# Designing a nanobody against an Lrp/AsnC family regulator

An aspartate on a strand of the target faces two arginines of the starting nanobody. The target is a bacterial Lrp/AsnC family transcriptional regulator, or possibly one domain of it. Every structure and binding outcome here comes from prediction, and none has been measured.

Target: MAIMFKGETMKACAYILISVSVGKARQVFESLGKLPEVKQVDAISGPYDIIVRIEAFDFSVIGALVLDKIQAIEGVVDTITCHVIPMEN

Starting nanobody: QVQLVESGGGLVQAGGSLRLSCAASGAVSSLRRMTWFRQAPGKEREFVAAVPLEYGDTTYLPSVKGRFTISRDNAKNTVYLQMSSLKPEDTAVYYCGGLLRYSRRPGGTPDYWGQGTQVTVSS

Numbering runs sequentially along each chain and follows no antibody scheme. The aspartate is target Asp78, and its partners are binder Arg32 and Arg33 in CDR1. Each variant makes one edit to the best design so far.

## p.Gly108Arg

What happens when p.Gly108Arg puts an arginine into CDR3?

The edit is predicted to diminish binding, so the starting design stays. Gly108 only grazes target Ser19, and with arginine the nanobody cannot be placed reliably on the target. Crowding is a possible cause, but there are no new contacts to confirm it.

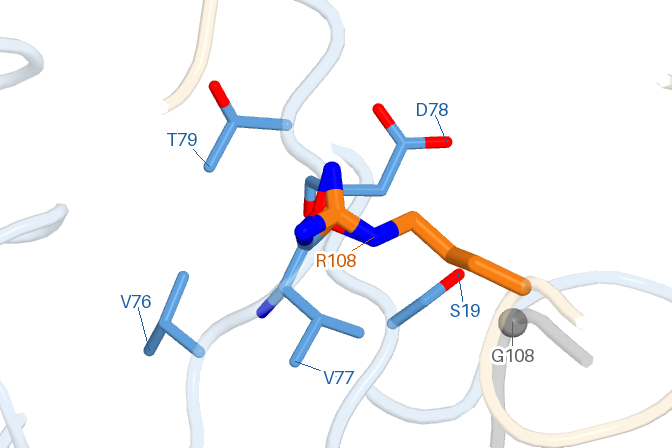
The edit p.Gly108Arg near target Ser19, Val77 and Asp78, with the old side chain in gray, the new one in orange and target residues in blue. These views use one predicted model apiece and draw its polar contacts as dashes; some don't hold up in repeat predictions, and the text doesn't count them.

## p.Asp57Glu

How does p.Asp57Glu, which lengthens an acidic side chain in CDR2, affect the design?

Predicted binding is improved, and the edit is carried forward. Asp57 pairs backbone to backbone with target Thr79 and hydrogen bonds to target Thr79 and Thr81. Glutamate keeps these bonds, adds one to the backbone of target Ile80 and rests against Thr81, suggesting that its extra reach suits this strand.

Elsewhere, the backbone of binder Gly107 gains a hydrogen bond to target Asp49. Binder Tyr55 loses its contact with target Ile80, and binder Lys65 its salt bridge with target Asp68.

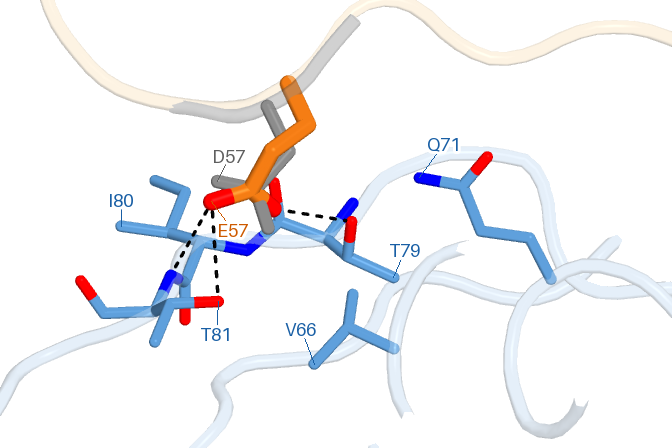
The edit p.Asp57Glu beside target Thr79, Ile80 and Thr81.

## p.Pro106Arg

What does p.Pro106Arg do in CDR3?

This variant is predicted to bind more tightly and becomes the best design so far. Proline only brushes target Val22 and Asp49. Arginine forms a salt bridge with Asp49 and hydrogen bonds to the backbone of target Ile44 and Gly46. Its positive tip carries several hydrogen bond donors, which probably makes it a good match for an acid lying near a loop's carbonyl groups.

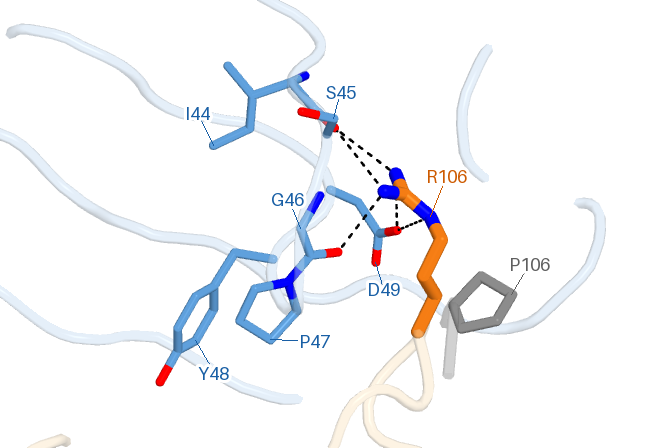
The edit p.Pro106Arg with target residues Ile44 through Asp49.

## p.Arg32Gly

What follows when p.Arg32Gly removes a CDR1 side chain?

Predicted binding is much weaker, and Arg32 is retained. The arginine hydrogen bonds to target Tyr48 and forms a salt bridge with target Asp78. Glycine has no side chain to do either, which may be why no dependable model of the complex emerges.

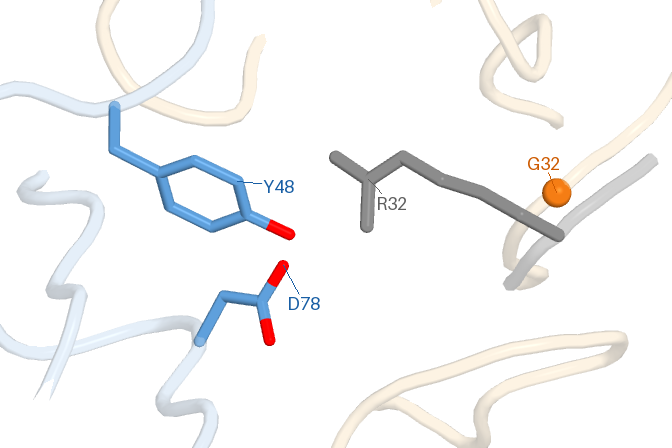
The edit p.Arg32Gly near target Tyr48 and Asp78.

## p.Gly108Ala

How does the design respond to p.Gly108Ala in CDR3?

Predicted binding is essentially unchanged, so glycine stays. Both residues lightly touch target Ser19 and Val77, and alanine also skims target Asp78. There appears to be room for a methyl group, but little for it to do.

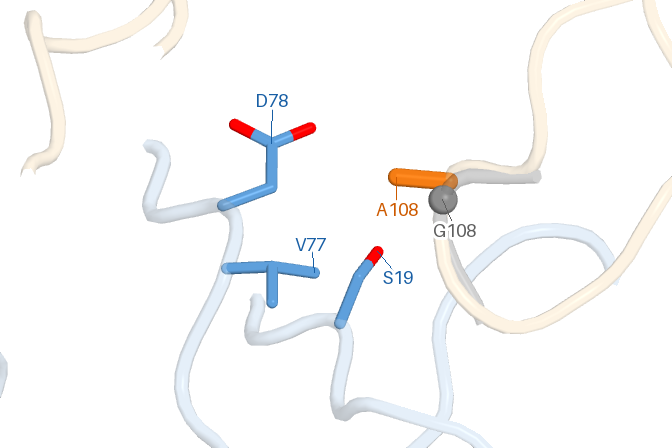
The edit p.Gly108Ala near target Ser19, Val77 and Asp78.

## p.Thr59Val

What comes of p.Thr59Val, which exchanges a hydroxyl for a methyl group in CDR2?

The edit is predicted to boost binding greatly, and it joins Glu57 and Arg106 in the best design so far. Threonine lies against target Gln71 and Val77, and valine extends that contact to target Asp78. The two side chains are similar in shape, so the likely lesson is that this spot prefers a nonpolar surface. Binder Tyr55 also regains contact with target Ile80, while binder Gly107 loses its bond to target Asp49.

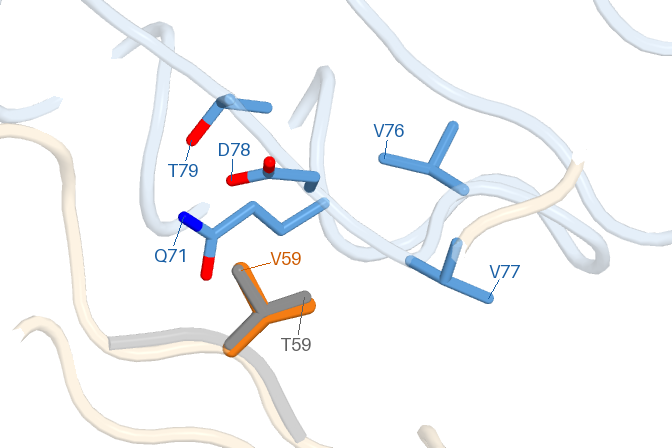
The edit p.Thr59Val beside target Gln71, Val77 and Asp78.

## p.Gly107Asn

What is the effect of adding an amide to CDR3 with p.Gly107Asn?

Predicted binding stays about the same, and the edit is not kept. Glycine makes only faint contact with target Val20, Asp49 and Val77. Asparagine hydrogen bonds to Asp49 and the Val20 backbone, and sits against target Val22. These additions may only repay the cost of taking a polar group out of water.

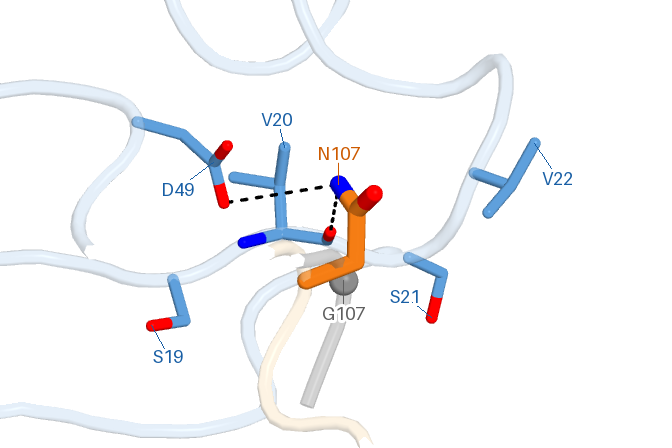
The edit p.Gly107Asn with target Val20, Val22 and Asp49.

## p.Leu99Ala

What happens when p.Leu99Ala shortens a CDR3 side chain?

The variant is predicted to bind about as well, and Leu99 remains. Neither residue makes lasting contact with the target, which fits that outcome. Binder Arg106 settles against target Asp49, with no evident benefit.

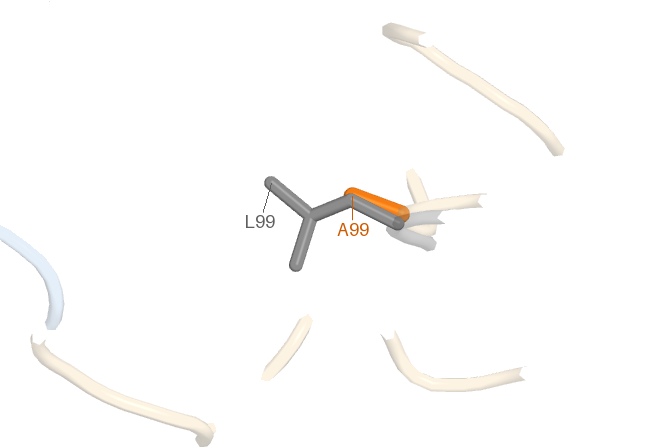
The edit p.Leu99Ala, with no target residue close enough to be drawn.

## p.Gly108Arg alongside Glu57, Val59 and Arg106

How does p.Gly108Arg fare in CDR3 of the best design so far?

Predicted binding is sharply reduced, and glycine stays. Where Gly108 just reaches target Ser19 and Val77, arginine presses against both and against target Tyr48 and Asp78. It also forms a salt bridge with Asp78 and bonds to the backbone of target Pro47, while binder Glu57 gains close contact with target Thr79.

However, binder Arg106 loses its hydrogen bonds to target Ile44 and Gly46. Since alanine is tolerated and arginine is unfavorable in both settings, bulk or charge here probably disturbs the fit of the loop.

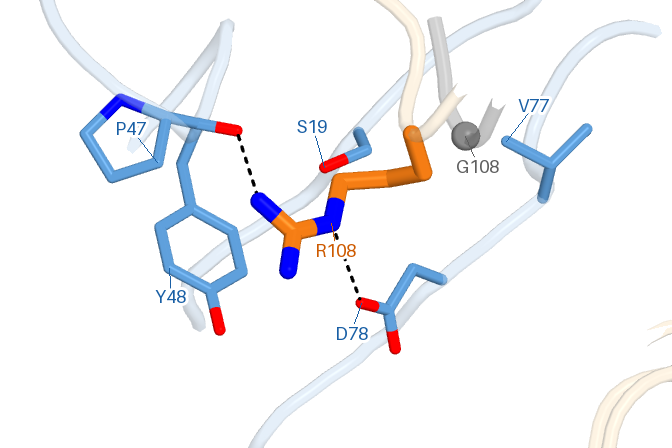
The edit p.Gly108Arg among target Ser19, Pro47, Tyr48, Val77 and Asp78.

## p.Arg33Pro

What does p.Arg33Pro do in CDR1?

It is predicted to diminish binding greatly and is set aside. Arg33 lies against target Asp78, forms a salt bridge with it and hydrogen bonds to the backbone of target Val77. The proline variant has no trustworthy bound arrangement. Proline both removes the charged group and constrains the backbone, and either could be responsible.

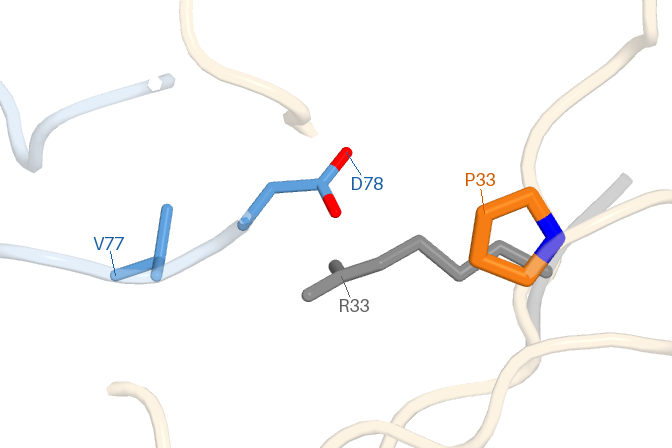
The p.Arg33Pro variant laid onto the earlier design's pose, near target Val77 and Asp78.

## p.Thr58Gly

How does p.Thr58Gly in CDR2 change things?

The variant is predicted to bind far more weakly, so Thr58 stays. Threonine uses its backbone to hydrogen bond to target Gln71, and with glycine the nanobody's placement becomes uncertain. Glycine could make the same bond, so the contacts do not explain the result. Added loop flexibility is one possibility.

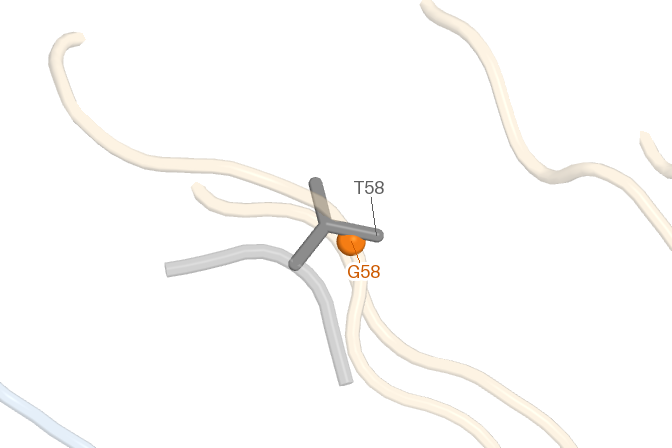
The p.Thr58Gly variant laid onto the earlier design's pose, with no target residue near enough to show.

## p.Glu57Thr

What results from p.Glu57Thr, which puts a short, neutral side chain into CDR2?

Predicted binding is much weaker, and Glu57 is kept. Glutamate's hydrogen bonds to target Thr79, Ile80 and Thr81 give way to glancing contacts with target Leu67, Gln71 and Thr79. Threonine probably lacks the reach and the carboxylate needed to hold the strand.

The wider interface shifts too. Binder Tyr55 and Thr58 lose their links to target Ile80 and Gln71, respectively, while binder Gly107 regains its bond to target Asp49. Binder Pro62 meets target Glu74, whose negative charge now lies close to that of binder Glu46.

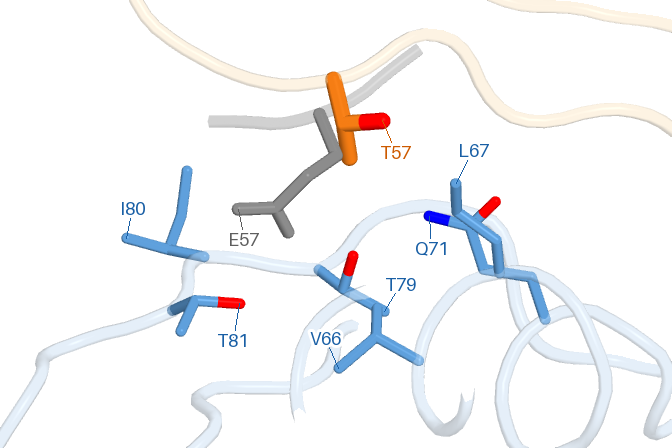
The edit p.Glu57Thr with target Leu67, Gln71, Thr79, Ile80 and Thr81.

## p.Gly56Ile

What happens when p.Gly56Ile adds a branched side chain to CDR2?

Predicted binding is greatly reduced, and the edit is dropped. Gly56 sits lightly beside target Thr79 and Ile80, whereas the isoleucine variant yields no convincing complex. The loop may need glycine's small size or its unusual freedom to bend.

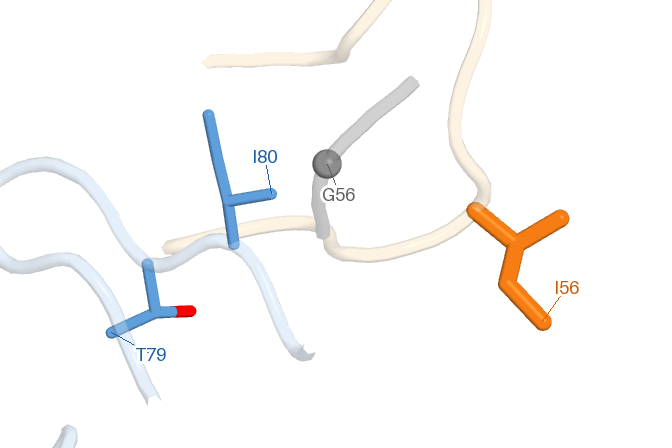
The p.Gly56Ile variant laid onto the earlier design's pose, near target Thr79 and Ile80.

## p.Gly56Ser

And what of p.Gly56Ser at the same position?

This variant is predicted to bind more weakly, so Gly56 remains. In place of glycine's light contacts, serine hydrogen bonds to target Asp78 and leans on target Ile80, and binder Glu57 nestles against target Thr79. These gains do not explain the decline. The milder loss than with isoleucine fits a loop that is strained more by larger side chains.

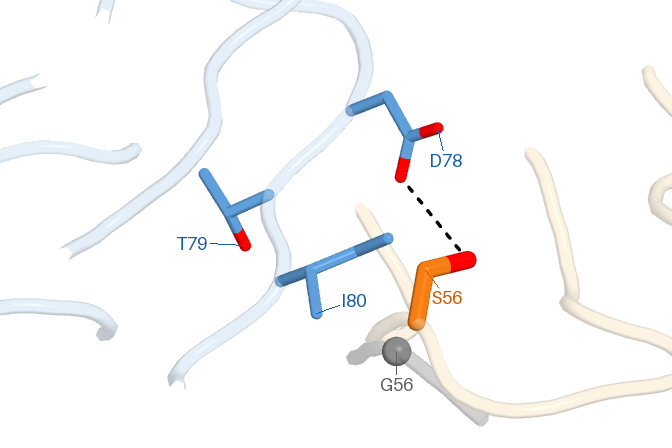
The edit p.Gly56Ser beside target Asp78, Thr79 and Ile80.

## p.Arg32Trp

How does CDR1 take to an aromatic side chain in p.Arg32Trp?

Predicted binding is far weaker, and arginine stays. In the best design so far, Arg32 forms a salt bridge with target Asp78. With tryptophan, no binding position can be assigned reliably, plausibly because a bulky neutral ring cannot replace that charge pair.

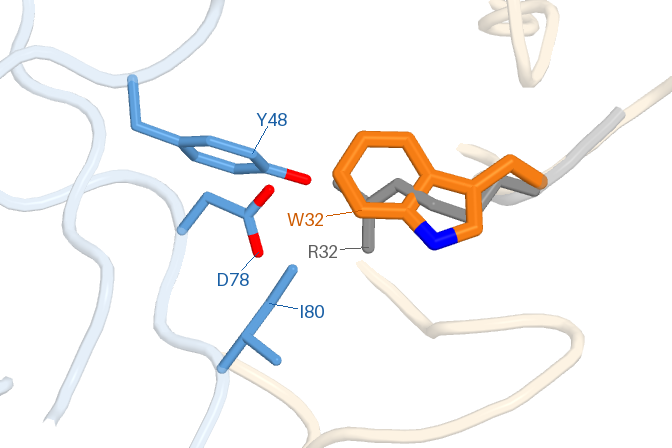
The p.Arg32Trp variant laid onto the earlier design's pose, near target Tyr48, Asp78 and Ile80.

## p.Arg32Lys

What if p.Arg32Lys swaps one positive CDR1 residue for another?

The edit is predicted to diminish binding and is not adopted. Lysine loses the salt bridge with target Asp78 and only grazes target Pro47 and Tyr48, though binder Glu57 gains close contact with target Thr79. The loss is smaller than with glycine or tryptophan, suggesting that charge helps but that arginine's reach and forked tip also matter.

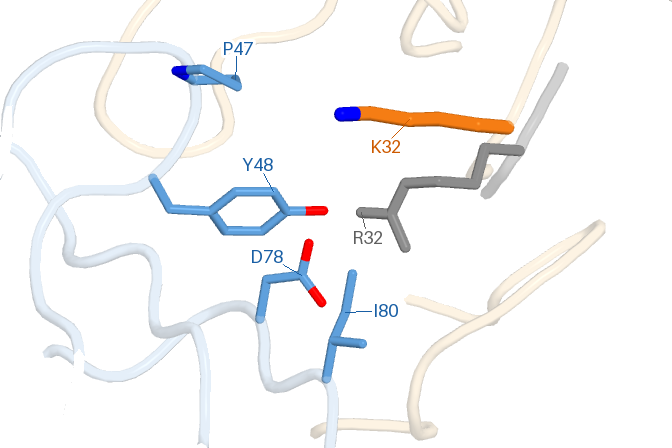
The edit p.Arg32Lys near target Pro47, Tyr48 and Asp78.

## p.Glu57Gly

What does p.Glu57Gly do in CDR2?

The variant is predicted to bind much more weakly, and Glu57 stays. Glutamate bonds along target Thr79, Ile80 and Thr81, while the glycine variant finds no well-defined seat on the target. Glycine could still pair through its backbone, so that pairing alone seems insufficient.

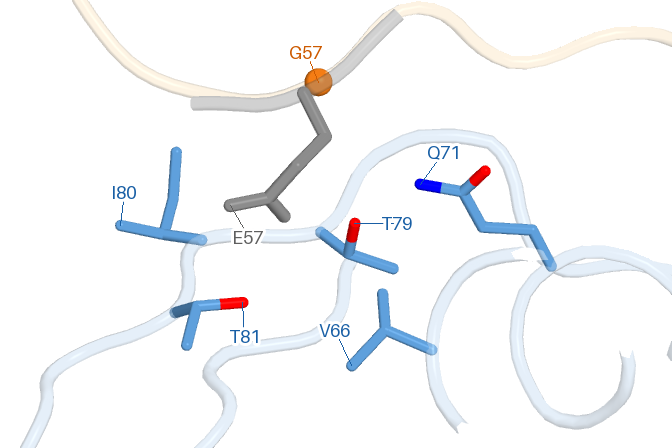
The edit p.Glu57Gly with target Thr79, Ile80 and Thr81.

## The design with p.Asp57Glu, p.Thr59Val and p.Pro106Arg

Which design is best overall?

The nanobody carrying these three edits is predicted to bind much more tightly than the starting design, with moderate confidence in its modelled interface.

Final nanobody: QVQLVESGGGLVQAGGSLRLSCAASGAVSSLRRMTWFRQAPGKEREFVAAVPLEYGETVYLPSVKGRFTISRDNAKNTVYLQMSSLKPEDTAVYYCGGLLRYSRRRGGTPDYWGQGTQVTVSS

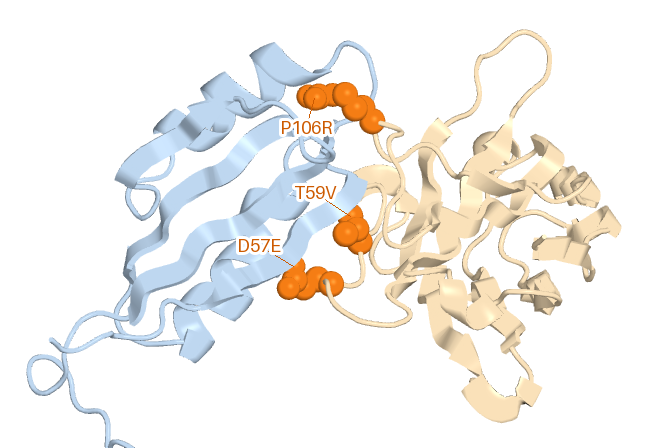
The whole final complex, with the target in pale blue, the binder in pale orange and the side chains that differ from the start as orange spheres.

What does this target want from a binder?

The predictions favor a close hold on the target strand from Val77 to Thr81. In CDR1, that means arginines at positions 32 and 33 facing target Asp78. In CDR2, it means a long acidic side chain at 57 for hydrogen bonds and a compact nonpolar one at 59 against target Gln71 and Val77. In CDR3, arginine at 106 suits target Asp49 and the nearby loop backbone. Binder Phe47, Tyr55, Pro62 and Lys65 also make contact, though no variant tests them.

The predictions disfavor replacing either CDR1 arginine, even with lysine at 32, and shortening binder Glu57 or Thr58. They favor keeping glycine at binder position 56 and a small residue at 108. Serine at 56 and arginine at 108 both add contacts yet weaken predicted binding, so a new contact is best judged together with the fit of the loop around it.